A tyrosine, lying a helical turn beyond a pair of aspartates and a turn before an alanine and a leucine, marks the meeting of charged and nonpolar surface on this target, a DUF4404 family protein from Devosiaceae. The binder is a helical minibinder of 93 residues. Every structure described here, and every gain, loss or tie, is a computed estimate and not a measurement.

Target sequence: MTLAEIERLAGELLATGEMNADTAADLDRIVAEARAGTSYPDDLDYLAALHARLLSPNRVVEDVTASSPDVEADLRGQISQLQAELADARQTIAELQERLASGA

Starting binder: SLLSDEEARTLFYAFVNGELPPEELIEYLTPETLERQATEFVAKHPEKAEELAEKFKRLELYLLQTDGDIDYVARAYRAYRIIRRILEELRRQ

Here is the predicted structure of the unmutated complex.
Amino acid sequence: MTLAEIERLAGELLATGEMNADTAADLDRIVAEARAGTSYPDDLDYLAALHARLLSPNRVVEDVTASSPDVEADLRGQISQLQAELADARQTIAELQERLASGA
Amino acid sequence: SLLSDEEARTLFYAFVNGELPPEELIEYLTPETLERQATEFVAKHPEKAEELAEKFKRLELYLLQTDGDIDYVARAYRAYRIIRRILEELRRQ
């Protein structure tokens, strides 16, 4: 994979506006390392797989209708998922702690 | 992060001991918290770092193959990168 290809794939992904801040930083780092000639093969494989997953021409029709139509609905879903994840984590911790206590 | 350091460490050690799968760990821990816990653990037990990284690499590949959530793919990739970077740093010494 050439530097020009690496820059193109990362640029196209960033242009979607769908990369969160952490993923955008990872893409910027991959490009910077490619410019320095210190690319890791696993990072380039990740870049190519992510690009193919999101920007494959043969998947465009289905994803258009699945797009989120409402920013408020998206935020409500994210909050609900964070709340569920937190509750699950605390339940898991309680179960682990209870197992240690019941061993007596 | 909403979890205390003690809660995060409990989850991380459960993951290390095989009691919590990697996909659950990255649901609960932010990348920053994961990096802190992994750094402290690998400094004490460097022999387990490759095994931990492999678990996250397998998760990343699985999510890519099965149209998994893209944010989750990024979390799995980031977990792999964090541990791999720690390993490379230890090998320089």

That tyrosine is the target's Y46. In the starting model, the binder's fifth helix runs past it and the acidic D22, D26, D42 and D43. The fourth helix and the following loop meet the target's A49 and R53, while the N-terminal region lies against a target helix bearing L86, A89, R90 and I93. All mutations are in the binder, and the starting sequence serves as the best design so far until a variant surpasses it.

The first variant combines L3A and Y80E. L3, in the N-terminal loop, packs against the target's L86 and A89, and Y80, in helix 5, rests on and hydrogen-bonds to its D42. The pair is predicted to be neutral for binding and is not kept. The binder shifts, A3 only grazes the target's R90, and E80 puts a negative charge beside D42. These contacts look poorer and do not explain the tie.

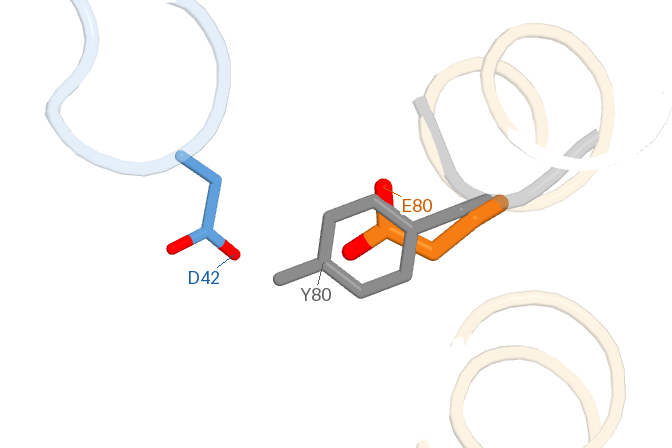
Y80E beside the target's D42, with the earlier binder overlaid on the new pose; the old side chain is gray, the new one orange and target residues blue. Each close-up shows one of several predicted models, with close polar atoms joined by dashes; the text goes by what most predictions agree on, which may be fewer bonds.

Y28H and A74Y alter a helix 2 tyrosine that lies on the target's D88 and A89, and a helix 5 alanine that brushes its T23 and Y46. One would expect this variant to bind more weakly than the best design so far. It has no reliable modelled pose. Histidine offers less packing surface and tyrosine may crowd position 74, but the two effects cannot be separated.

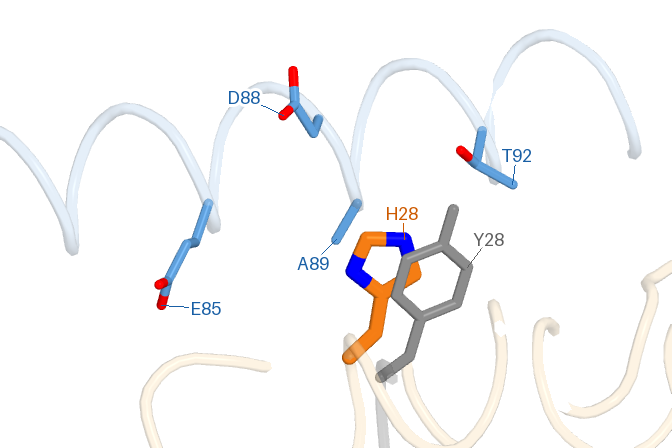
Y28H with the target's E85, D88, A89 and T92.

L64, in helix 4, packs against the target's A49. Carrying L64K, the binder forms a weaker predicted interaction, and its placement becomes uncertain. A charged lysine is probably a poor partner for alanine's methyl group, especially with the target's positive R53 nearby.

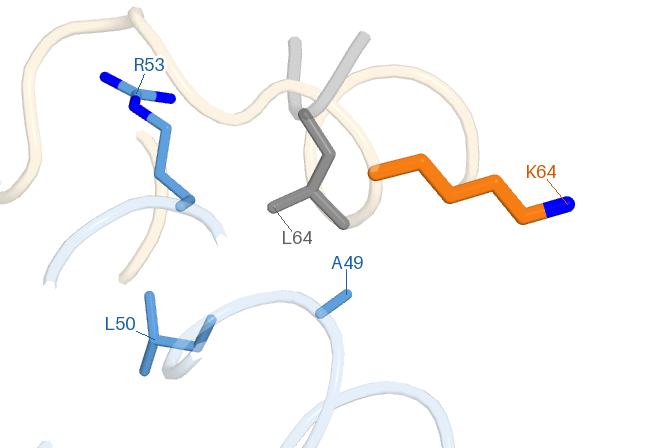
L64K overlaid on the earlier pose, with the target's A49, L50 and R53.

Its neighbor L63 makes only glancing contact with the target's R53. For L63V, the prediction is reduced binding, again without a dependable pose. So faint a contact explains little, although valine, branched close to the backbone, suits a helix less well than leucine.

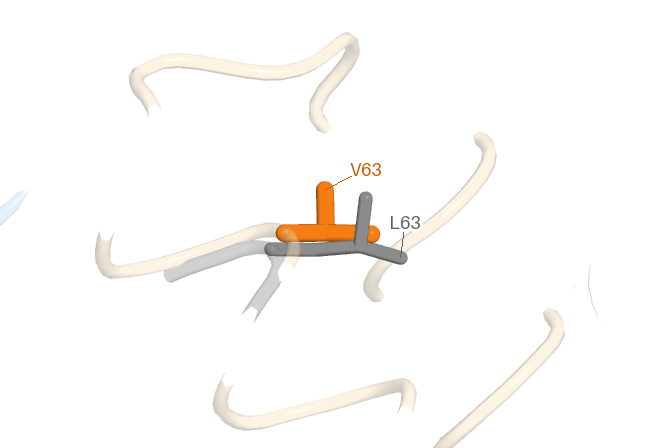
L63V, with no target residue near enough to be drawn.

Another variant joins L64K, at the A49 contact, with R81G, which removes a helix 5 arginine close to the target's like-charged R29. The computed call is a large loss, with no convincing pose. As L64K alone costs less, R81 seems useful despite that neighboring charge, or glycine may loosen the helix here.

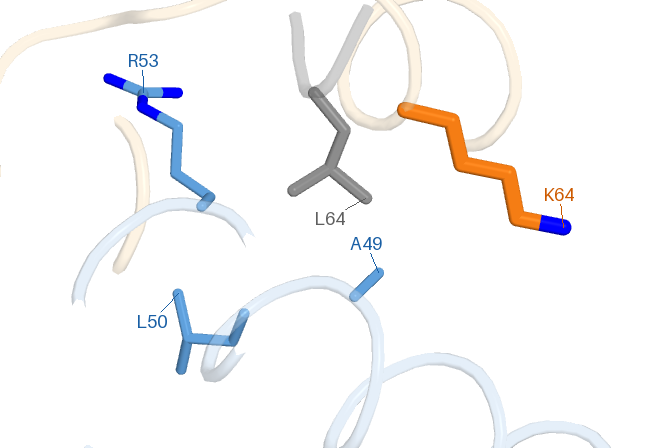
L64K in the double variant, overlaid on the earlier pose with the target's A49, L50 and R53.

Y77, in helix 5, packs against the target's D26 and Y46 and hydrogen-bonds to its D43. Y77L is predicted to be strongly unfavorable for binding, and the model cannot place the binder with confidence. Leucine is nonpolar but has neither a flat ring nor a hydroxyl, which this partly aromatic, partly acidic site probably needs.

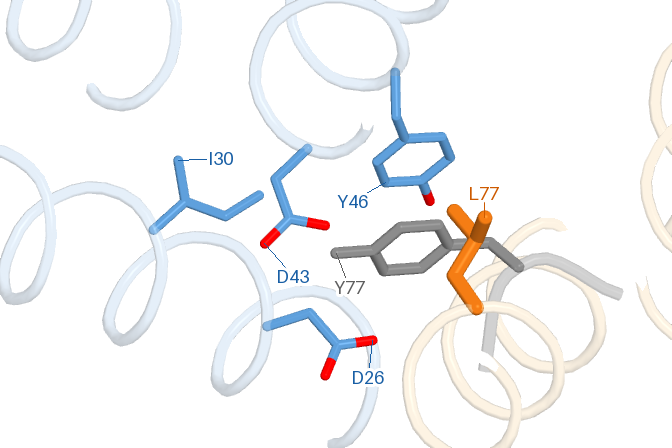
Y77L overlaid on the earlier pose, with the target's D26, I30, D43 and Y46.

L63V and R81Q together change the leucine near the target's R53 and the arginine near its R29. One would expect much weaker binding than with the best design so far. No trustworthy pose emerges. The loss exceeds that of L63V alone, and since glutamine is comfortable in a helix, the arginine side chain itself seems to matter.

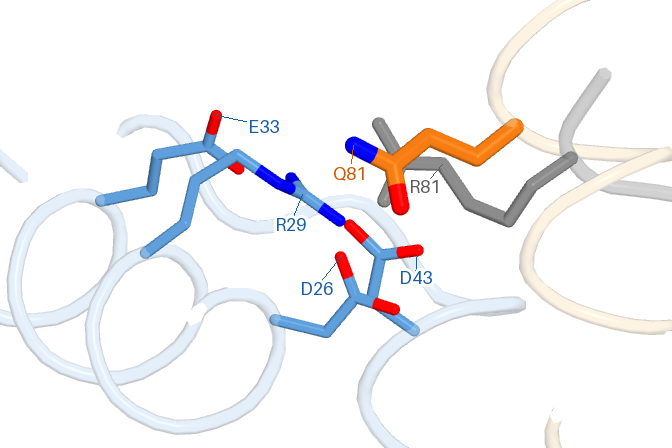
R81Q with the target's D26, R29, E33 and D43.

A74G removes the methyl group in helix 5 that lightly touches the target's T23 and Y46. With it, the modelled interaction is far stronger, and this variant becomes the best design so far. G74 still skims Y46, the binder's V73 now packs against that ring, and its R78 gives up a salt bridge to the target's D22. Glycine usually destabilizes a helix, but here it may let the helix settle against Y46, which would also fit the loss in the variant containing A74Y.

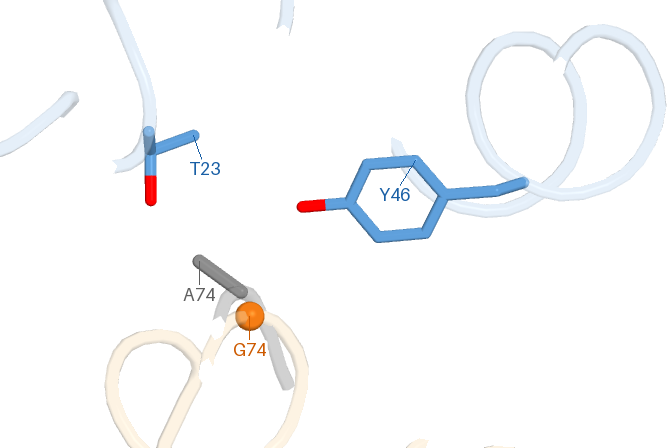
A74G with the target's T23 and Y46.

On this A74G background, E60V and E88Y replace a helix 4 glutamate at the edge of the target's Y46 and a helix 5 glutamate that packs on and hydrogen-bonds to its Y40. The prediction is sharply reduced binding. V60 packs on Y46 while the binder's V73 loses that contact, and Y88 finds no lasting partner. New salt bridges, from the binder's K57 and R78 to the target's D42 and D22, evidently do not compensate.

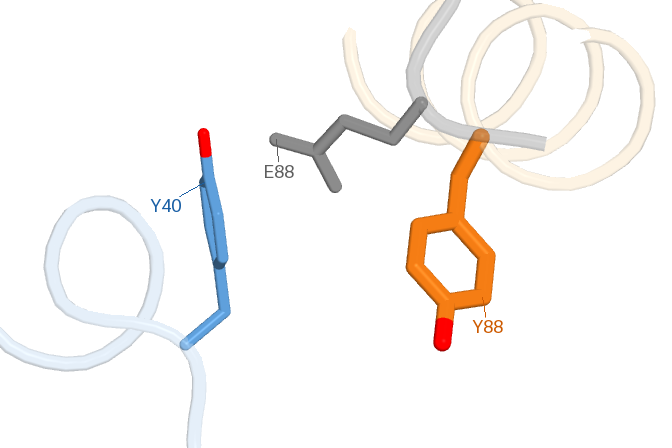
E88Y with the target's Y40.

E7F and I70F introduce two aromatic rings. E7, in helix 1, forms a salt bridge with the target's R90 and packs on I93, while I70, in helix 5, rests against its R53. The computed call is a large loss. F7 lies on R90 and F70 touches L50, R53 and L54, but the binder shifts and its L2 and L3 lose their packing on the target's L86 and A89. Lost charge pairing or added bulk could be responsible.

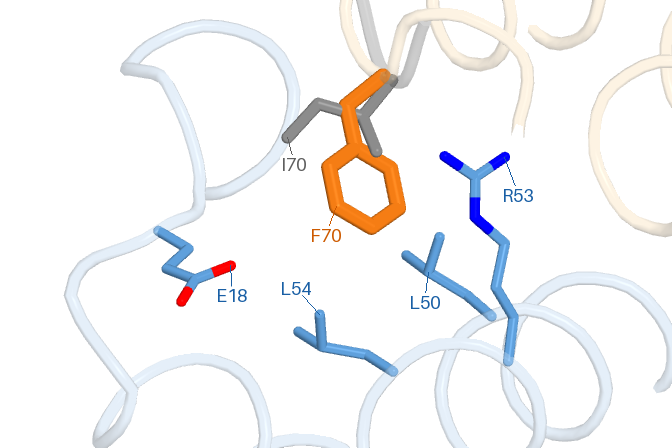
I70F with the target's E18, L50, R53 and L54, the earlier binder overlaid on the new pose.

E7Y changes the same partner of the target's R90, this time alongside R78Q in helix 5, where arginine packs on the target's D22 and pairs with D26. The combination is predicted to be highly unfavorable. Y7 moves to the target's L100, Q78 has no steady contact, and the shifted binder again loses its N-terminal packing. Both variants at position 7 hint that glutamate helps hold the binder in register, though neither isolates it.

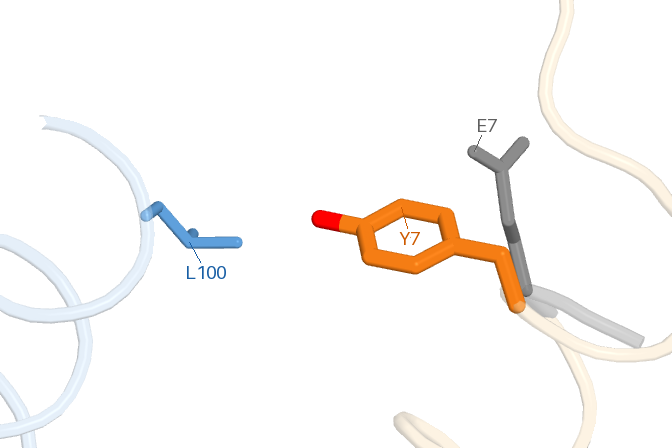
E7Y with the target's L100, the earlier binder overlaid on the new pose.

E88A trims away the helix 5 side chain that hydrogen-bonds to the target's Y40. One would expect this variant to bind about as tightly as the best design so far, which stays in place. A88 makes no steady contact, so the bond appears dispensable. The earlier loss with E60V and E88Y therefore more likely reflects V60 or the added tyrosine.

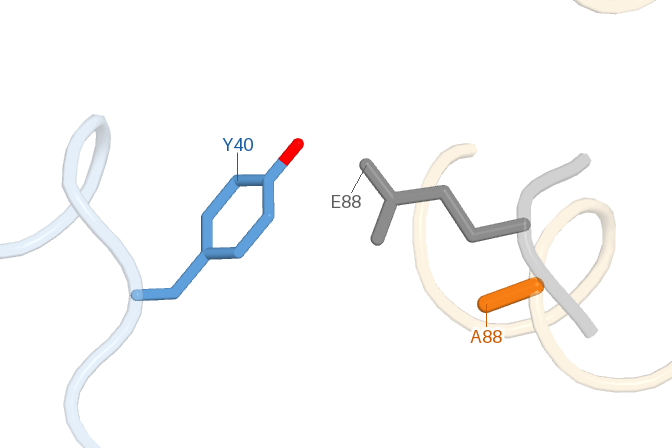
E88A with the target's Y40.

K57, in helix 4, just reaches the target's D42, while Y77 packs against its D26, D43 and Y46 and hydrogen-bonds to D43. Carrying K57N and Y77K, the binder forms a much weaker predicted interaction and has no well-defined pose. Lysine might seem suited to the aspartates, but charge probably cannot replace the ring's packing. K57N may also contribute.

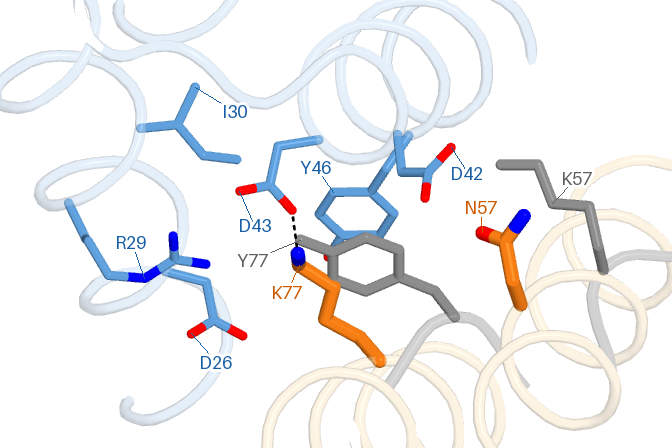
Y77K and K57N with the target's D26, R29, I30, D42, D43 and Y46.

L3Y enlarges the N-terminal leucine that lies on the target's L86 and A89. The prediction is essentially unchanged binding, and the mutation is left behind. Y3 has no stable contact, and the binder's L2 and Y28 lose some packing. As with the variant containing L3A, this edge of the interface seems tolerant.

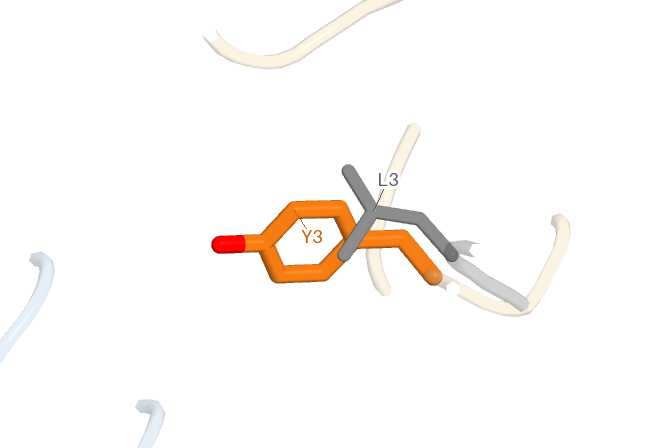
L3Y with the earlier binder overlaid on the new pose and no target residue near enough to be drawn.

R81N shortens the helix 5 arginine, which in the best design so far packs on the target's R29 and D43 and forms salt bridges with E33 and D43. The computed call is a loss. N81 scarcely reaches R29 and D43, and the binder's R84 now sits near the like-charged R29. Arginine's attraction to the acids probably outweighs its repulsion from R29, consistent with the glycine and glutamine variants.

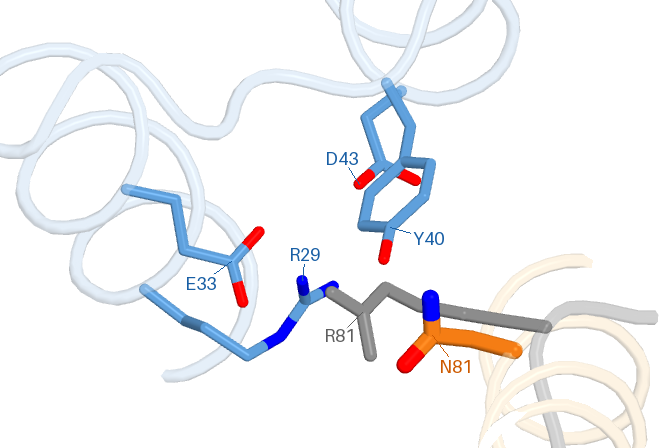
R81N with the target's R29, E33, Y40 and D43.

L2, in the N-terminal loop, packs on the target's L86 and makes a backbone hydrogen bond to its R90. L2Y is predicted to be neutral and is not adopted. The packing disappears but the hydrogen bond survives, as a main-chain contact can when the side chain changes.

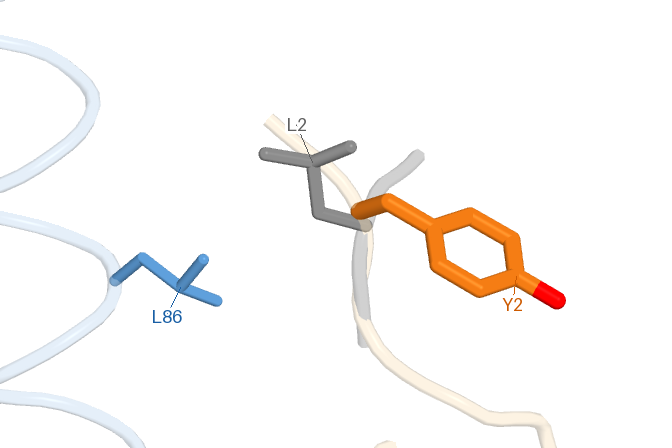
L2Y with the target's L86.

L20A shortens a loop leucine that grazes the target's T92, and Y77V replaces the tyrosine set among its D26, D43 and Y46. One would expect this variant to bind far more weakly, and its pose is unresolved. L20A is not tested alone, but the result agrees with the other Y77 replacements, all of which lack the ring and hydroxyl.

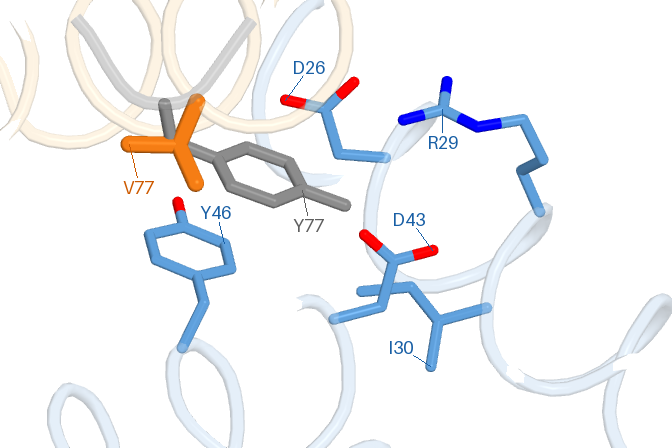
Y77V overlaid on the earlier pose, with the target's D26, R29, I30, D43 and Y46.

D67G and G68D swap two residues in the loop before helix 5. Both make backbone hydrogen bonds to the target's R53, and D67 also forms a salt bridge with its R59. With the swap, the modelled interaction is stronger, giving a new best design so far. Both hydrogen bonds persist, while the salt bridge goes, as does the packing of the binder's I70 on R53 and V73 on Y46. The contacts do not explain the gain; moving the glycine may ease the turn.

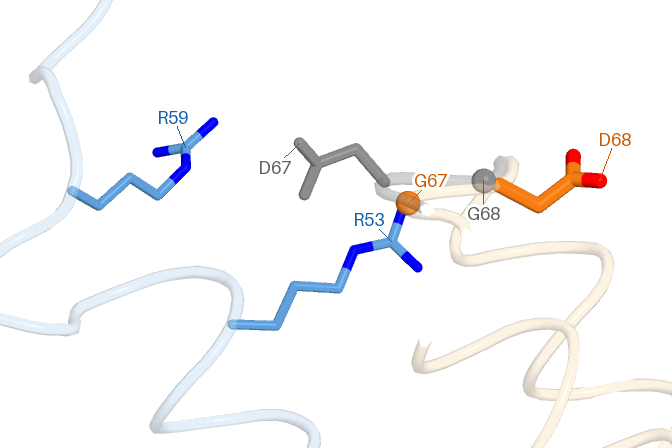
D67G and G68D with the target's R53 and R59.

The best design overall carries A74G, D67G and G68D. It has a confidently modelled interface and is predicted to bind far better than the starting binder.

Final binder: SLLSDEEARTLFYAFVNGELPPEELIEYLTPETLERQATEFVAKHPEKAEELAEKFKRLELYLLQTGDDIDYVGRAYRAYRIIRRILEELRRQ

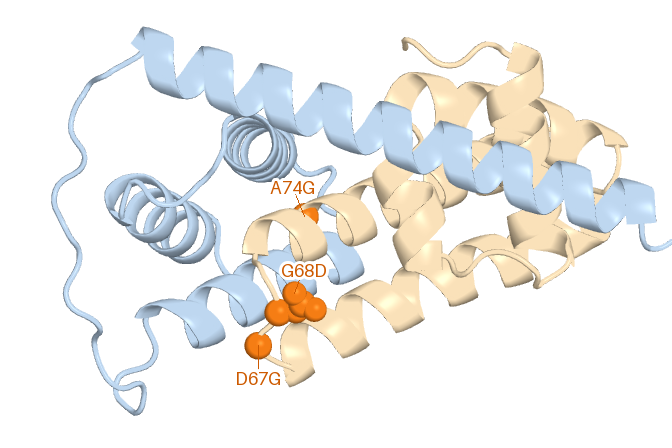
The final complex, with the target pale blue, the binder pale orange and side chains that differ from the start shown as orange spheres.

Against this target, the predictions favor an interface centered on the binder's fifth helix: tyrosine at 77 to pack on the target's Y46 and hydrogen-bond to D43, glycine at 74 to leave room, and arginine at 81 to reach E33. They also favor leucines at 63 and 64, near the target's R53 and A49, followed by a G67–D68 loop that offers its backbone to R53. With less certainty, since these were changed only in pairs, they favor E7 opposite the target's R90 and R78 opposite its D26. Binder positions 2, 3 and 88 tolerate some change. They disfavor aliphatic or charged replacements at 77, lysine at 64, valine at 63 and shorter, uncharged residues at 81, and they give no support to aromatic rings at 7, 70 or 74.